# Reshaping an antibody interface on TusB

The surface this antibody covers on TusB, a sulfurtransferase complex subunit from Alteromonas, runs from a helical patch across a loop rich in serine and threonine to a neighbouring strand. The heavy chain sits mainly on the helices, and the light chain along the loop and strand.

Target sequence: MLILITHPHLSSADKSLLSATIKQSTFVAVVCIGDGVYAPMLNHALFEALLTSTTGNIELCALKDDMATRGANSVQGIKPISNQDFAVLSSAHQQWVTL

Starting antibody Fv: VH: EVKLDETGGGLVQPGRPMKLSCVASGFNFDAYLQNWVRQSPEKGLEWVAQIENFDFDYETYYSDSVKGRFTISRDDSKSSVYLQMNNLRAEDMGIYYCTSVSYPDFYWGQGTLVTVSA VL: DVVMTQTPLSLPVSLGDQASISCRSSQSSLSIFTGPNLHWYLQKPGQSPKLLIYKASNRASGVPDRFSGSGSGTDFTLKISRVEAEDLGVYFCSQWYNHRQTFGGGTKLEIK

Structure prediction before any mutation:
């Protein structure tokens, strides 16, 4: 399952959907794109919980070009990736959800 | 100081139940996922069960060897995790550890011995 | 089911030697960029296991830098650059996959 985060602030409905998707999936990639690259910093407690939940079930990434354009800082545990790396992730997952 | 204290082990006859308890201190237990892991000379270390924290709706997972017989639960108000073991078998014998995980923290208790005697 | 295979089962060394322990998983990591959920533990006699390395290559707090982990996919290695007496014991690798944890059979590090 690929989850795209496109907004800096996640609603409680977004957090519930994210949690439910992770529980139902063998493996989830969460990718922050666009303005969503601010989300790890602005939702620190949620991303910390994602890093520690069901170990081996999640990959956490952010597009580095979108980070550079916005001046968004790196967050520990969130891997900056290229557009080429994102294409690799998208080809590895058959289902997508956008938040 | 971080501590995980397992209790409830002992001698039990096959087919009988037993309940293990683990009380945590020195860390924010509520945020951690909780496991039981057992160790025997024959099988080495073997994961038994997991219960997630509140953010993941306390979801539970079991190894195939115990599924349907064992139940993991937690009480965050008491910083405690439990393992209800029903219909115990000889292959369930070993040292049972509770573990608490929140990256990069991996805490283990000292273990409690479960002996299943025919 | 995931199977974790450690080699060797026993590793006799002299103090000061380099030691290398291999762990092979039947299940490749699905993580492409954030690292595999493979962990290394040391169990000393009479003690519970203690974490040495998490996510294949990250040292746990208080673990000396003579310990290093590497690997990806199905093949992982723990190295000890200069074995000391306190490093003796049984080493286990562990993987989380599909909400389940699997342990290797262990490698006993012992003096020749």
């Amino acid at each position: 399952m690929l989850i795209l985060i496109t907004h800096p602030h996640l609603s409680s409905a977004d957090k519930s959907l994210l949690s439910a998707t992770i529980k139902q999936s063998t493996f989830v990639a969460v990718v922050c794109i666009g303005d969503g690259v601010y989300a790890p910093m602005l939702n620190h407690a949620l991303f910390e919980a994602l890093l520690t939940s069901t170990t081996g079930n999640i990959e956490l990434c952010a597009l580095k070009d979108d980070m550079a354009t916005r001046g968004a800082n790196s967050v520990q545990g969130i891997k900056p990736i290229s557009n080429q790396d994102f294409a690799v992730l998208s080809s590895a997952h058959q289902q997508w959800v956008t938040l | 100081e971080v501590k995980l204290d397992e209790t409830g082990g002992g001698l039990v006859q096959p087919g009988r139940p037993m309940k293990l308890s683990c009380v945590a201190s020195g860390f924010n237990f509520d945020a951690y996922l909780q496991n039981w892991v057992r160790q025997s000379p024959e099988k080495g270390l073997e994961w038994v069960a997991q219960i997630e924290n509140f953010d993941f709706d306390y979801e539970t997972y079991y190894s195939d060897s115990v599924k349907g017989r064992f139940t993991i639960s937690r009480d965050d108000s008491k910083s405690s995790v439990y393992l209800q073991m029903n219909n115990l078998r000889a292959e369930d014998m070993g040292i049972y550890y509770c573990t608490s995980v929140s990256y990069p923290d991996f805490y283990w208790g000292q273990g409690t011995l479960v002996t299943v005697s025919a | 089911d995931v199977v974790m295979t450690q080699t060797p089962l026993s590793l006799p060394v002299s103090l000061g030697d380099q030691a290398s322990i291999s762990c092979r998983s039947s299940q490749s990591s699905l993580s492409i960029f954030t690292g595999p959920n493979l962990h290394w533990y040391l169990q000393k006699p009479g003690q519970s296991p203690k974490l040495l390395i998490y996510k294949a290559s990250n040292r746990a707090s208080g673990v000396p830098d003579r310990f290093s982990g590497s690997g990806s996919g199905t093949d992982f290695t723990l190295k000890i650059s200069r074995v000391e007496a306190e490093d003796l014991g049984v080493y286990f690798c562990s993987q989380w996959y599909n909400h389940r944890q699997t342990f290797g059979g262990g490698t006993k590090l012992e003096i020749k």

Numbering is sequential along each chain. All structures and outcomes here are computed predictions, not experimental measurements. Each mutant is built from and compared with the current lead, initially the starting design.

## The strand and its neighbouring helices

Would heavy-chain Y103F + light-chain F33K strengthen the antibody's grip?

Prediction: No, it weakens it greatly. In the lead, heavy-chain Y103 rests on target L51 and T52, while light-chain F33 meets target I81, V88 and L89. Lysine probably suits that greasy patch poorly, but the mutant yields no reliable structure to inspect.

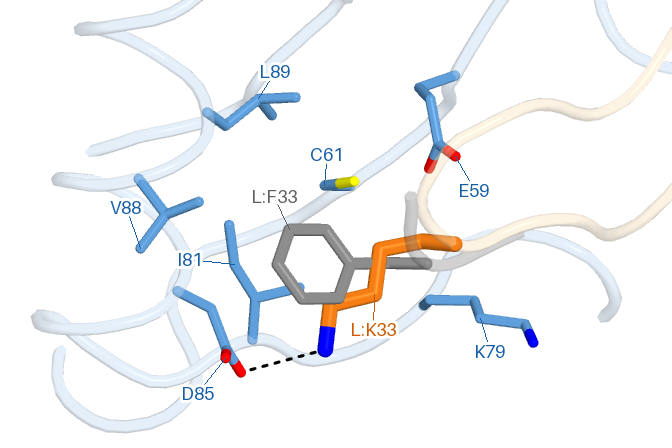
Light-chain F33K near target I81, V88 and L89, with the old side chain gray, the new one orange and target residues blue. Here and below, any dashes link polar atoms that lie close in one sampled model; some don't hold up in repeat predictions, and the text doesn't count them.

Does heavy-chain L33F + light-chain I32R improve, impair or maintain binding?

Prediction: Likely improves it, and both substitutions carry forward. Heavy-chain L33 only grazes the target, whereas the larger phenylalanine lies against target A49 and T52, plausibly filling spare room. Light-chain R32 keeps isoleucine's backbone hydrogen bond to target E59.

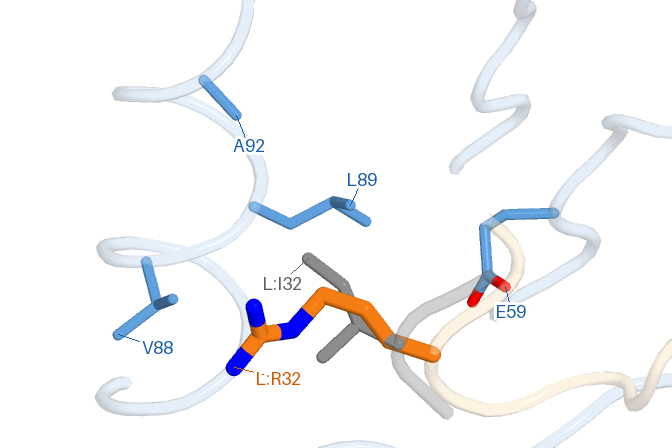
Light-chain I32R near target E59, V88 and L89.

What is the binding consequence of light-chain F33A + T34Y?

Prediction: A steep decline. Alanine removes the ring that covers target C61, I81 and L89, and bulky tyrosine replaces a threonine hydrogen-bonded to the backbone of target L60. Either could be responsible, since the mutant cannot be placed with confidence.

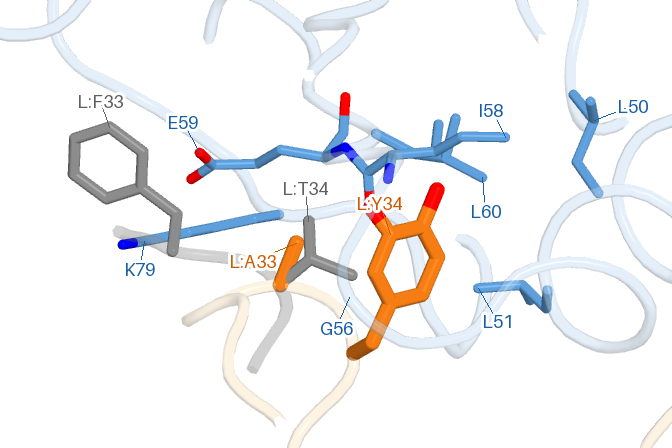
Light-chain F33A + T34Y near target I58, E59 and L60.

Would heavy-chain F56L + light-chain L30Y tighten the hold?

Prediction: Yes, greatly, making this the current lead. Heavy-chain L56 keeps phenylalanine's contact with target A49 but leaves S19 and K23, and light-chain Y30 retains a backbone bond to target N57. Heavy-chain D55 now reaches target A45 and L46, and heavy-chain E59 forms a salt bridge with target K23. The smaller leucine may let its loop settle better.

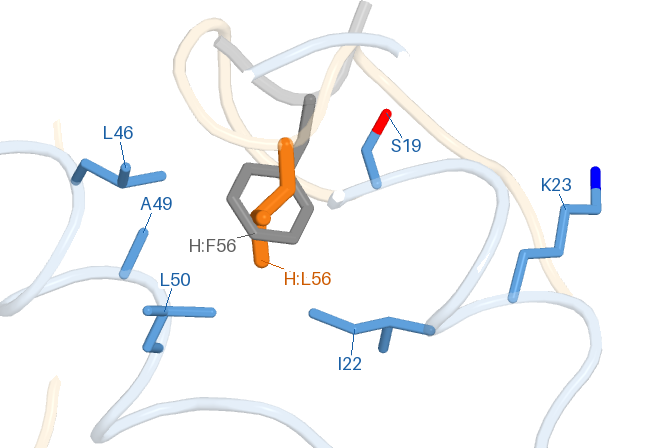
Heavy-chain F56L near target S19, K23 and A49.

Is heavy-chain E52R + D57K likely to help, hurt or preserve binding?

Prediction: Likely hurts. Heavy-chain position 52 stays marginal, while K57 extends its reach from target S19 to S12, K15 and S16. Despite those additions, turning acids into bases near target K15 and K23 probably brings repulsion.

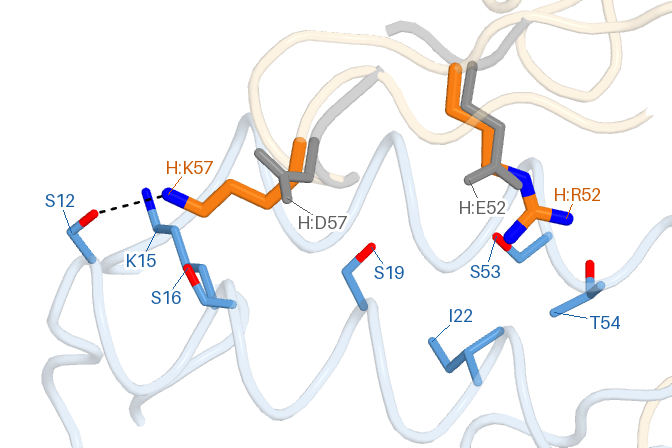
Heavy-chain E52R + D57K near target K15, S19 and S53.

How does binding respond to light-chain S29G + S31W?

Prediction: It declines. Light-chain position 29 makes little contact either way. Tryptophan gives up serine's hydrogen bond to target E59 and hardly engages in return, suggesting that a small hydroxyl fits better here.

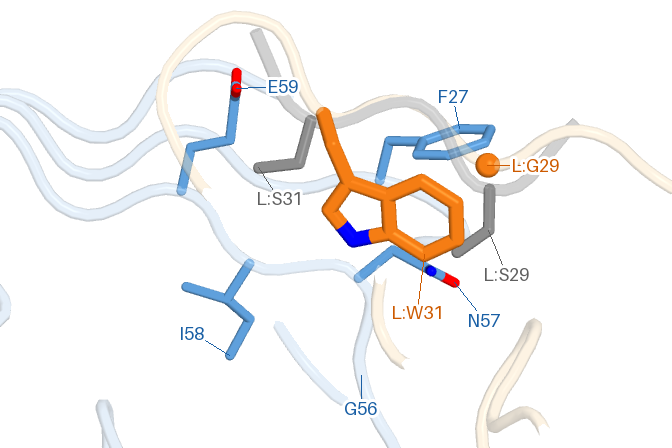
Light-chain S29G + S31W near target F27, N57 and E59.

## The central helix and the loop beyond it

Would heavy-chain F33N + light-chain S29T strengthen binding?

Prediction: No, it weakens it. Asparagine only skims the helix where phenylalanine covers target A49 and T52, and heavy-chain Y103 loses its backbone bond to target T52. Light-chain T29 remains peripheral, so the missing ring seems the likelier cause.

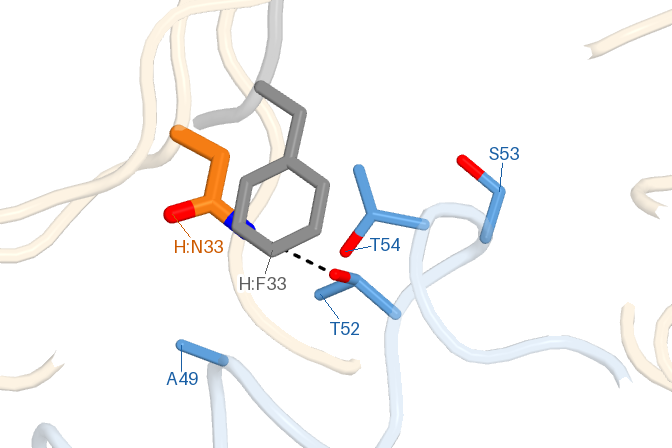
Heavy-chain F33N near target A49, T52 and S53.

Does heavy-chain F33N + light-chain S31A raise, lower or maintain affinity?

Prediction: Likely lowers it. This time asparagine hydrogen-bonds to target T52 and the A49 backbone, while alanine touches target E59 without serine's hydrogen bond. The new polar contacts apparently cannot repay the combined loss of ring and hydroxyl.

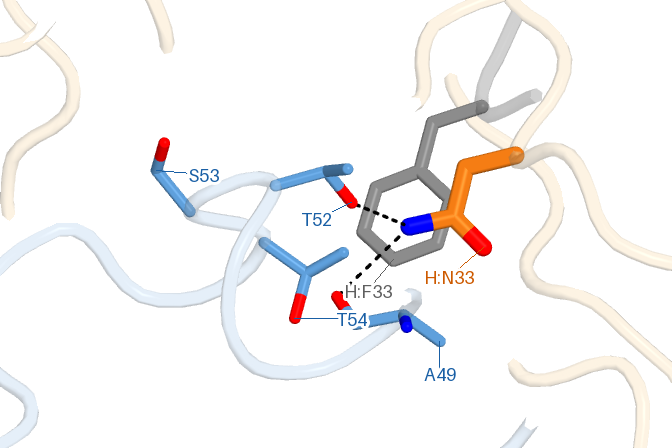
Heavy-chain F33N beside target A49 and T52 to T54.

What does heavy-chain D55E + light-chain H99N do for binding?

Prediction: Improvement. This becomes the current lead. The longer glutamate adds target A49 to its contacts with A45 and L46. Asparagine trades histidine's bonds to the target backbone around K23 for new hydrogen bonds to target T54 and T55, and light-chain R32 gains a salt bridge to target D85. Either substitution could drive the gain.

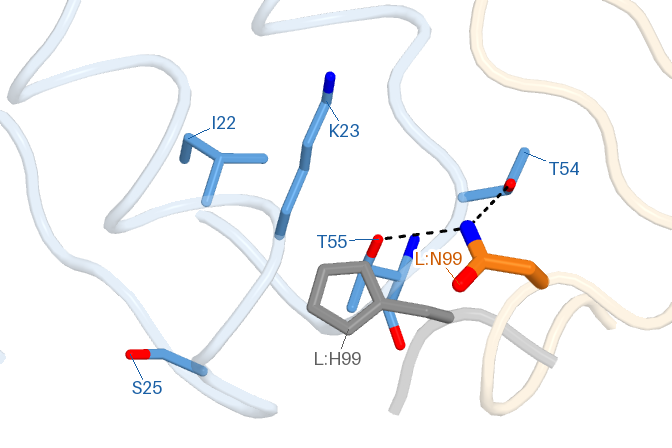
Light-chain H99N near target K23, T54 and T55.

## Along the strand and back to the helix

Would light-chain S31L + T34Q firm up the grip?

Prediction: No, it loosens it. Glutamine keeps threonine's hydrogen bonds and also reaches target G77. Leucine, however, replaces serine's bonds to target E59 and the I58 backbone with simple packing, and light-chain R32 loses its salt bridge. Those polar losses may outweigh the additions.

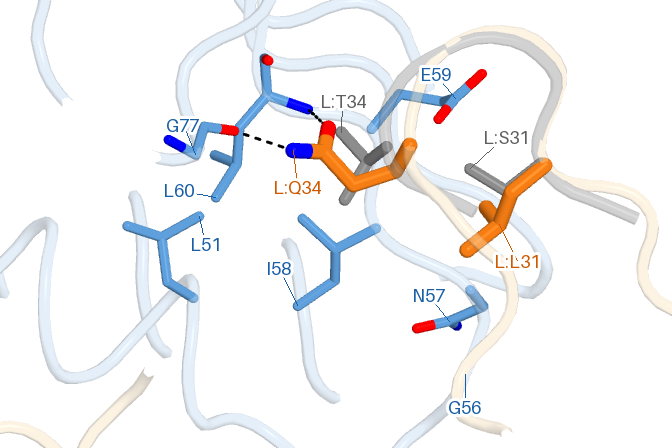
Light-chain S31L + T34Q near target I58, E59, L60 and G77.

Does heavy-chain S102N + F106H improve, impair or maintain binding?

Prediction: Likely improves it, and both join the lead. Serine only brushes target E48, whereas the longer asparagine lies against it and forms a hydrogen bond. That is the visible explanation, although heavy-chain position 106, without a consistent target contact before or after, could act indirectly.

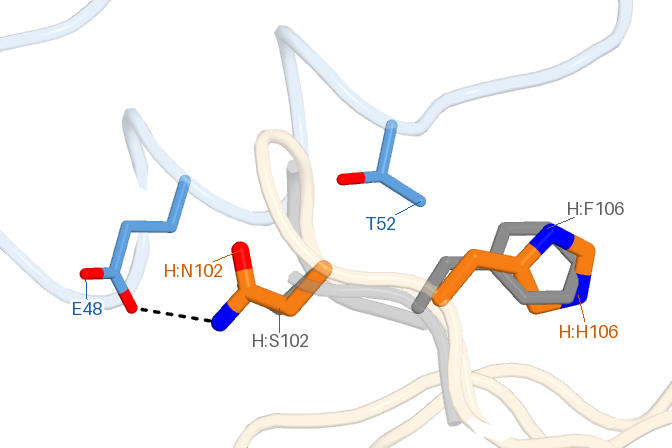
Heavy-chain S102N + F106H with target E48 and T52.

What follows for binding from heavy-chain D57E + Y103H?

Prediction: A large decline. Glutamate keeps aspartate's charge but loses its salt bridge to target K23, suggesting that length matters. Histidine stays on target L51 but swaps tyrosine's packing on T52 for a backbone bond. Both changes may contribute.

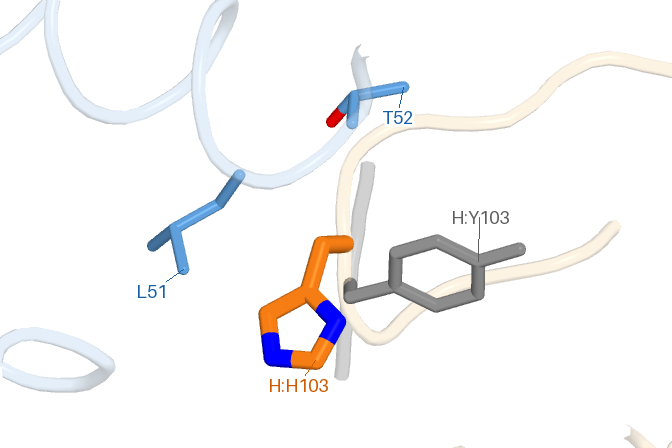
Heavy-chain Y103H near target L51 and T52.

Would light-chain S31D + K55T strengthen the hold?

Prediction: No, it weakens it sharply. Serine's bonds to target I58 and E59 disappear, as does lysine's bond to the target L51 backbone, and the antibody shifts position. Repulsion between the new aspartate and target E59 is one plausible cause.

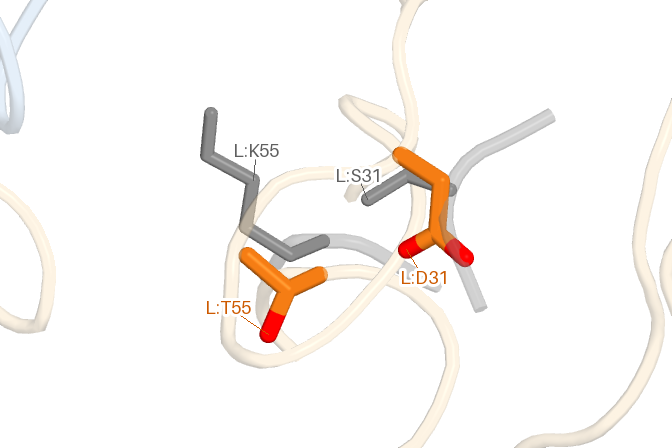
Light-chain S31D + K55T, with the old binder overlaid on the new pose.

## The third light-chain loop and its surroundings

Is light-chain Y54H + N98W likely to help, hurt or preserve binding?

Prediction: Likely hurts, by a wide margin. Histidine loses the framework tyrosine's hydrogen bond to target Q76. Tryptophan keeps the backbone bond to target T55 and spreads over Q24 to T26, but light-chain Y97 loses contact with target T26, perhaps through crowding.

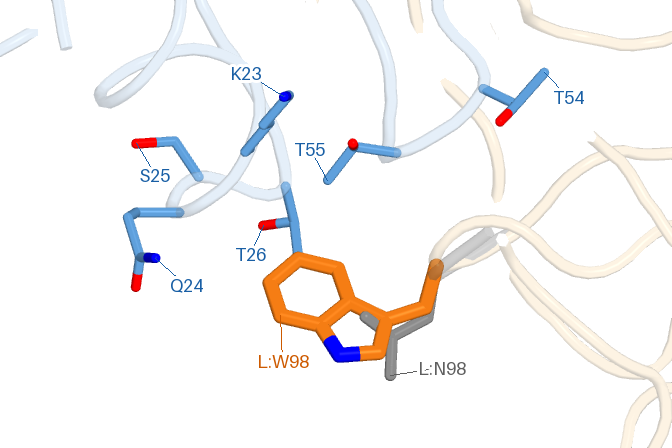
Light-chain N98W near target Q24, S25, T26 and T55.

What is the binding consequence of heavy-chain F33V + E55R?

Prediction: A severe decline. In the lead, these positions cover target A45, L46, A49 and T52. Shrinking one and reversing the other's charge could disrupt that fit, though no dependable structure emerges to show how.

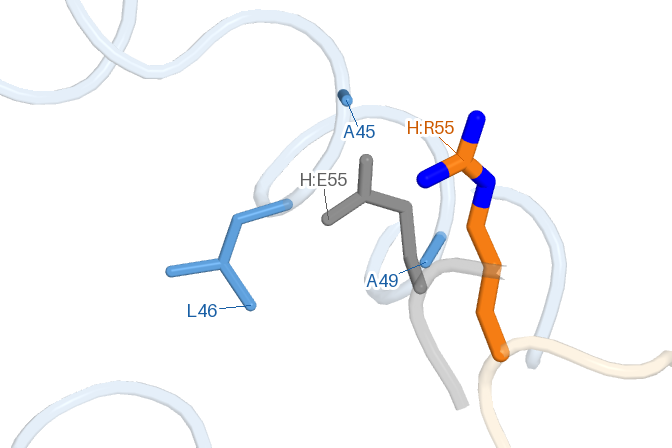
Heavy-chain E55R near target A45, L46 and A49.

Would heavy-chain E55L + light-chain N99H tighten binding?

Prediction: No, it loosens it greatly. Leucine finds nonpolar partners in target L46, A49 and L50, but histidine abandons asparagine's bonds to target T54 and T55. The antibody moves, and heavy-chain E52 loses its salt bridge to target K23. Local packing apparently cannot offset this wider disruption.

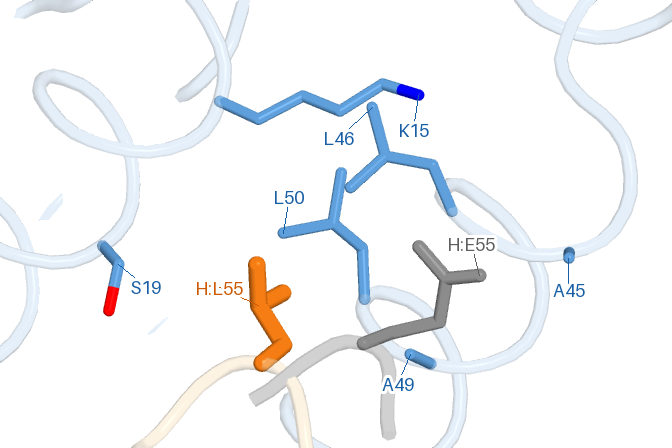
Heavy-chain E55L near target S19, L46, A49 and L50.

Does heavy-chain F33N + light-chain N99H raise, lower or maintain affinity?

Prediction: Likely lowers it substantially. Heavy-chain N33 loses the ring's packing on target A49 and T52. Histidine still bonds to target T54 and regains the backbone around K23, but drops the hydrogen bonds to T55, while heavy-chain E52 again loses its salt bridge. The losses plausibly compound.

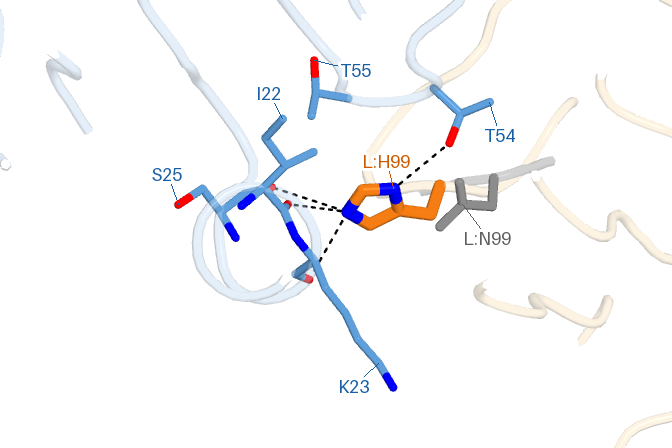
Light-chain N99H near target I22, K23, S25, T54 and T55.

## What TusB wants from a binder

The best design overall carries heavy-chain L33F + D55E + F56L + S102N + F106H and light-chain L30Y + I32R + H99N. It is predicted to bind far better than the start, with a confidently modelled interface.

Final design: VH: EVKLDETGGGLVQPGRPMKLSCVASGFNFDAYFQNWVRQSPEKGLEWVAQIENFELDYETYYSDSVKGRFTISRDDSKSSVYLQMNNLRAEDMGIYYCTSVNYPDHYWGQGTLVTVSA VL: DVVMTQTPLSLPVSLGDQASISCRSSQSSYSRFTGPNLHWYLQKPGQSPKLLIYKASNRASGVPDRFSGSGSGTDFTLKISRVEAEDLGVYFCSQWYNNRQTFGGGTKLEIK

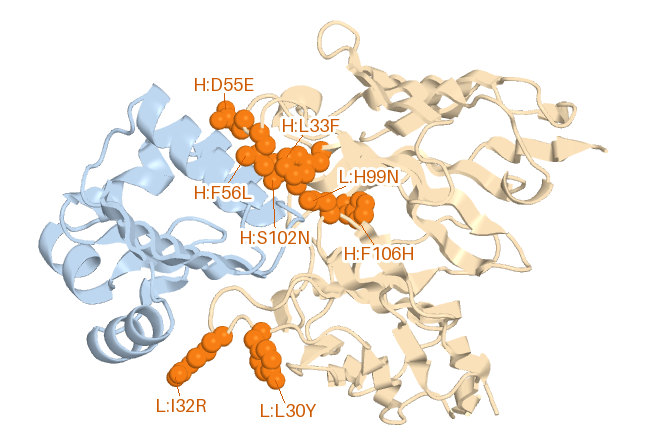
The final complex, with the target pale blue, the binder pale orange and side chains that differ from the start as orange spheres.

Because substitutions come in pairs, preferences at single positions are inferences. On the helices, the predictions favor aromatic heavy-chain F33 and Y103 around target T52, heavy-chain E55 and L56 against target A49, and an amide at heavy-chain 102 for target E48. Acidic heavy-chain E52, D57 and E59 complement target K23.

Along the strand and loop, they favor a small hydroxyl at light-chain 31 for target E59, a ring at light-chain 33 over target C61 and I81, and asparagine at light-chain 99 for target T54 and T55. Light-chain T34, Y54 and K55 supply supporting hydrogen bonds.

The predictions argue against removing either chain's F33 ring, turning the acids of the second heavy-chain loop into bases, or trading well-placed hydrogen bonds for bulk.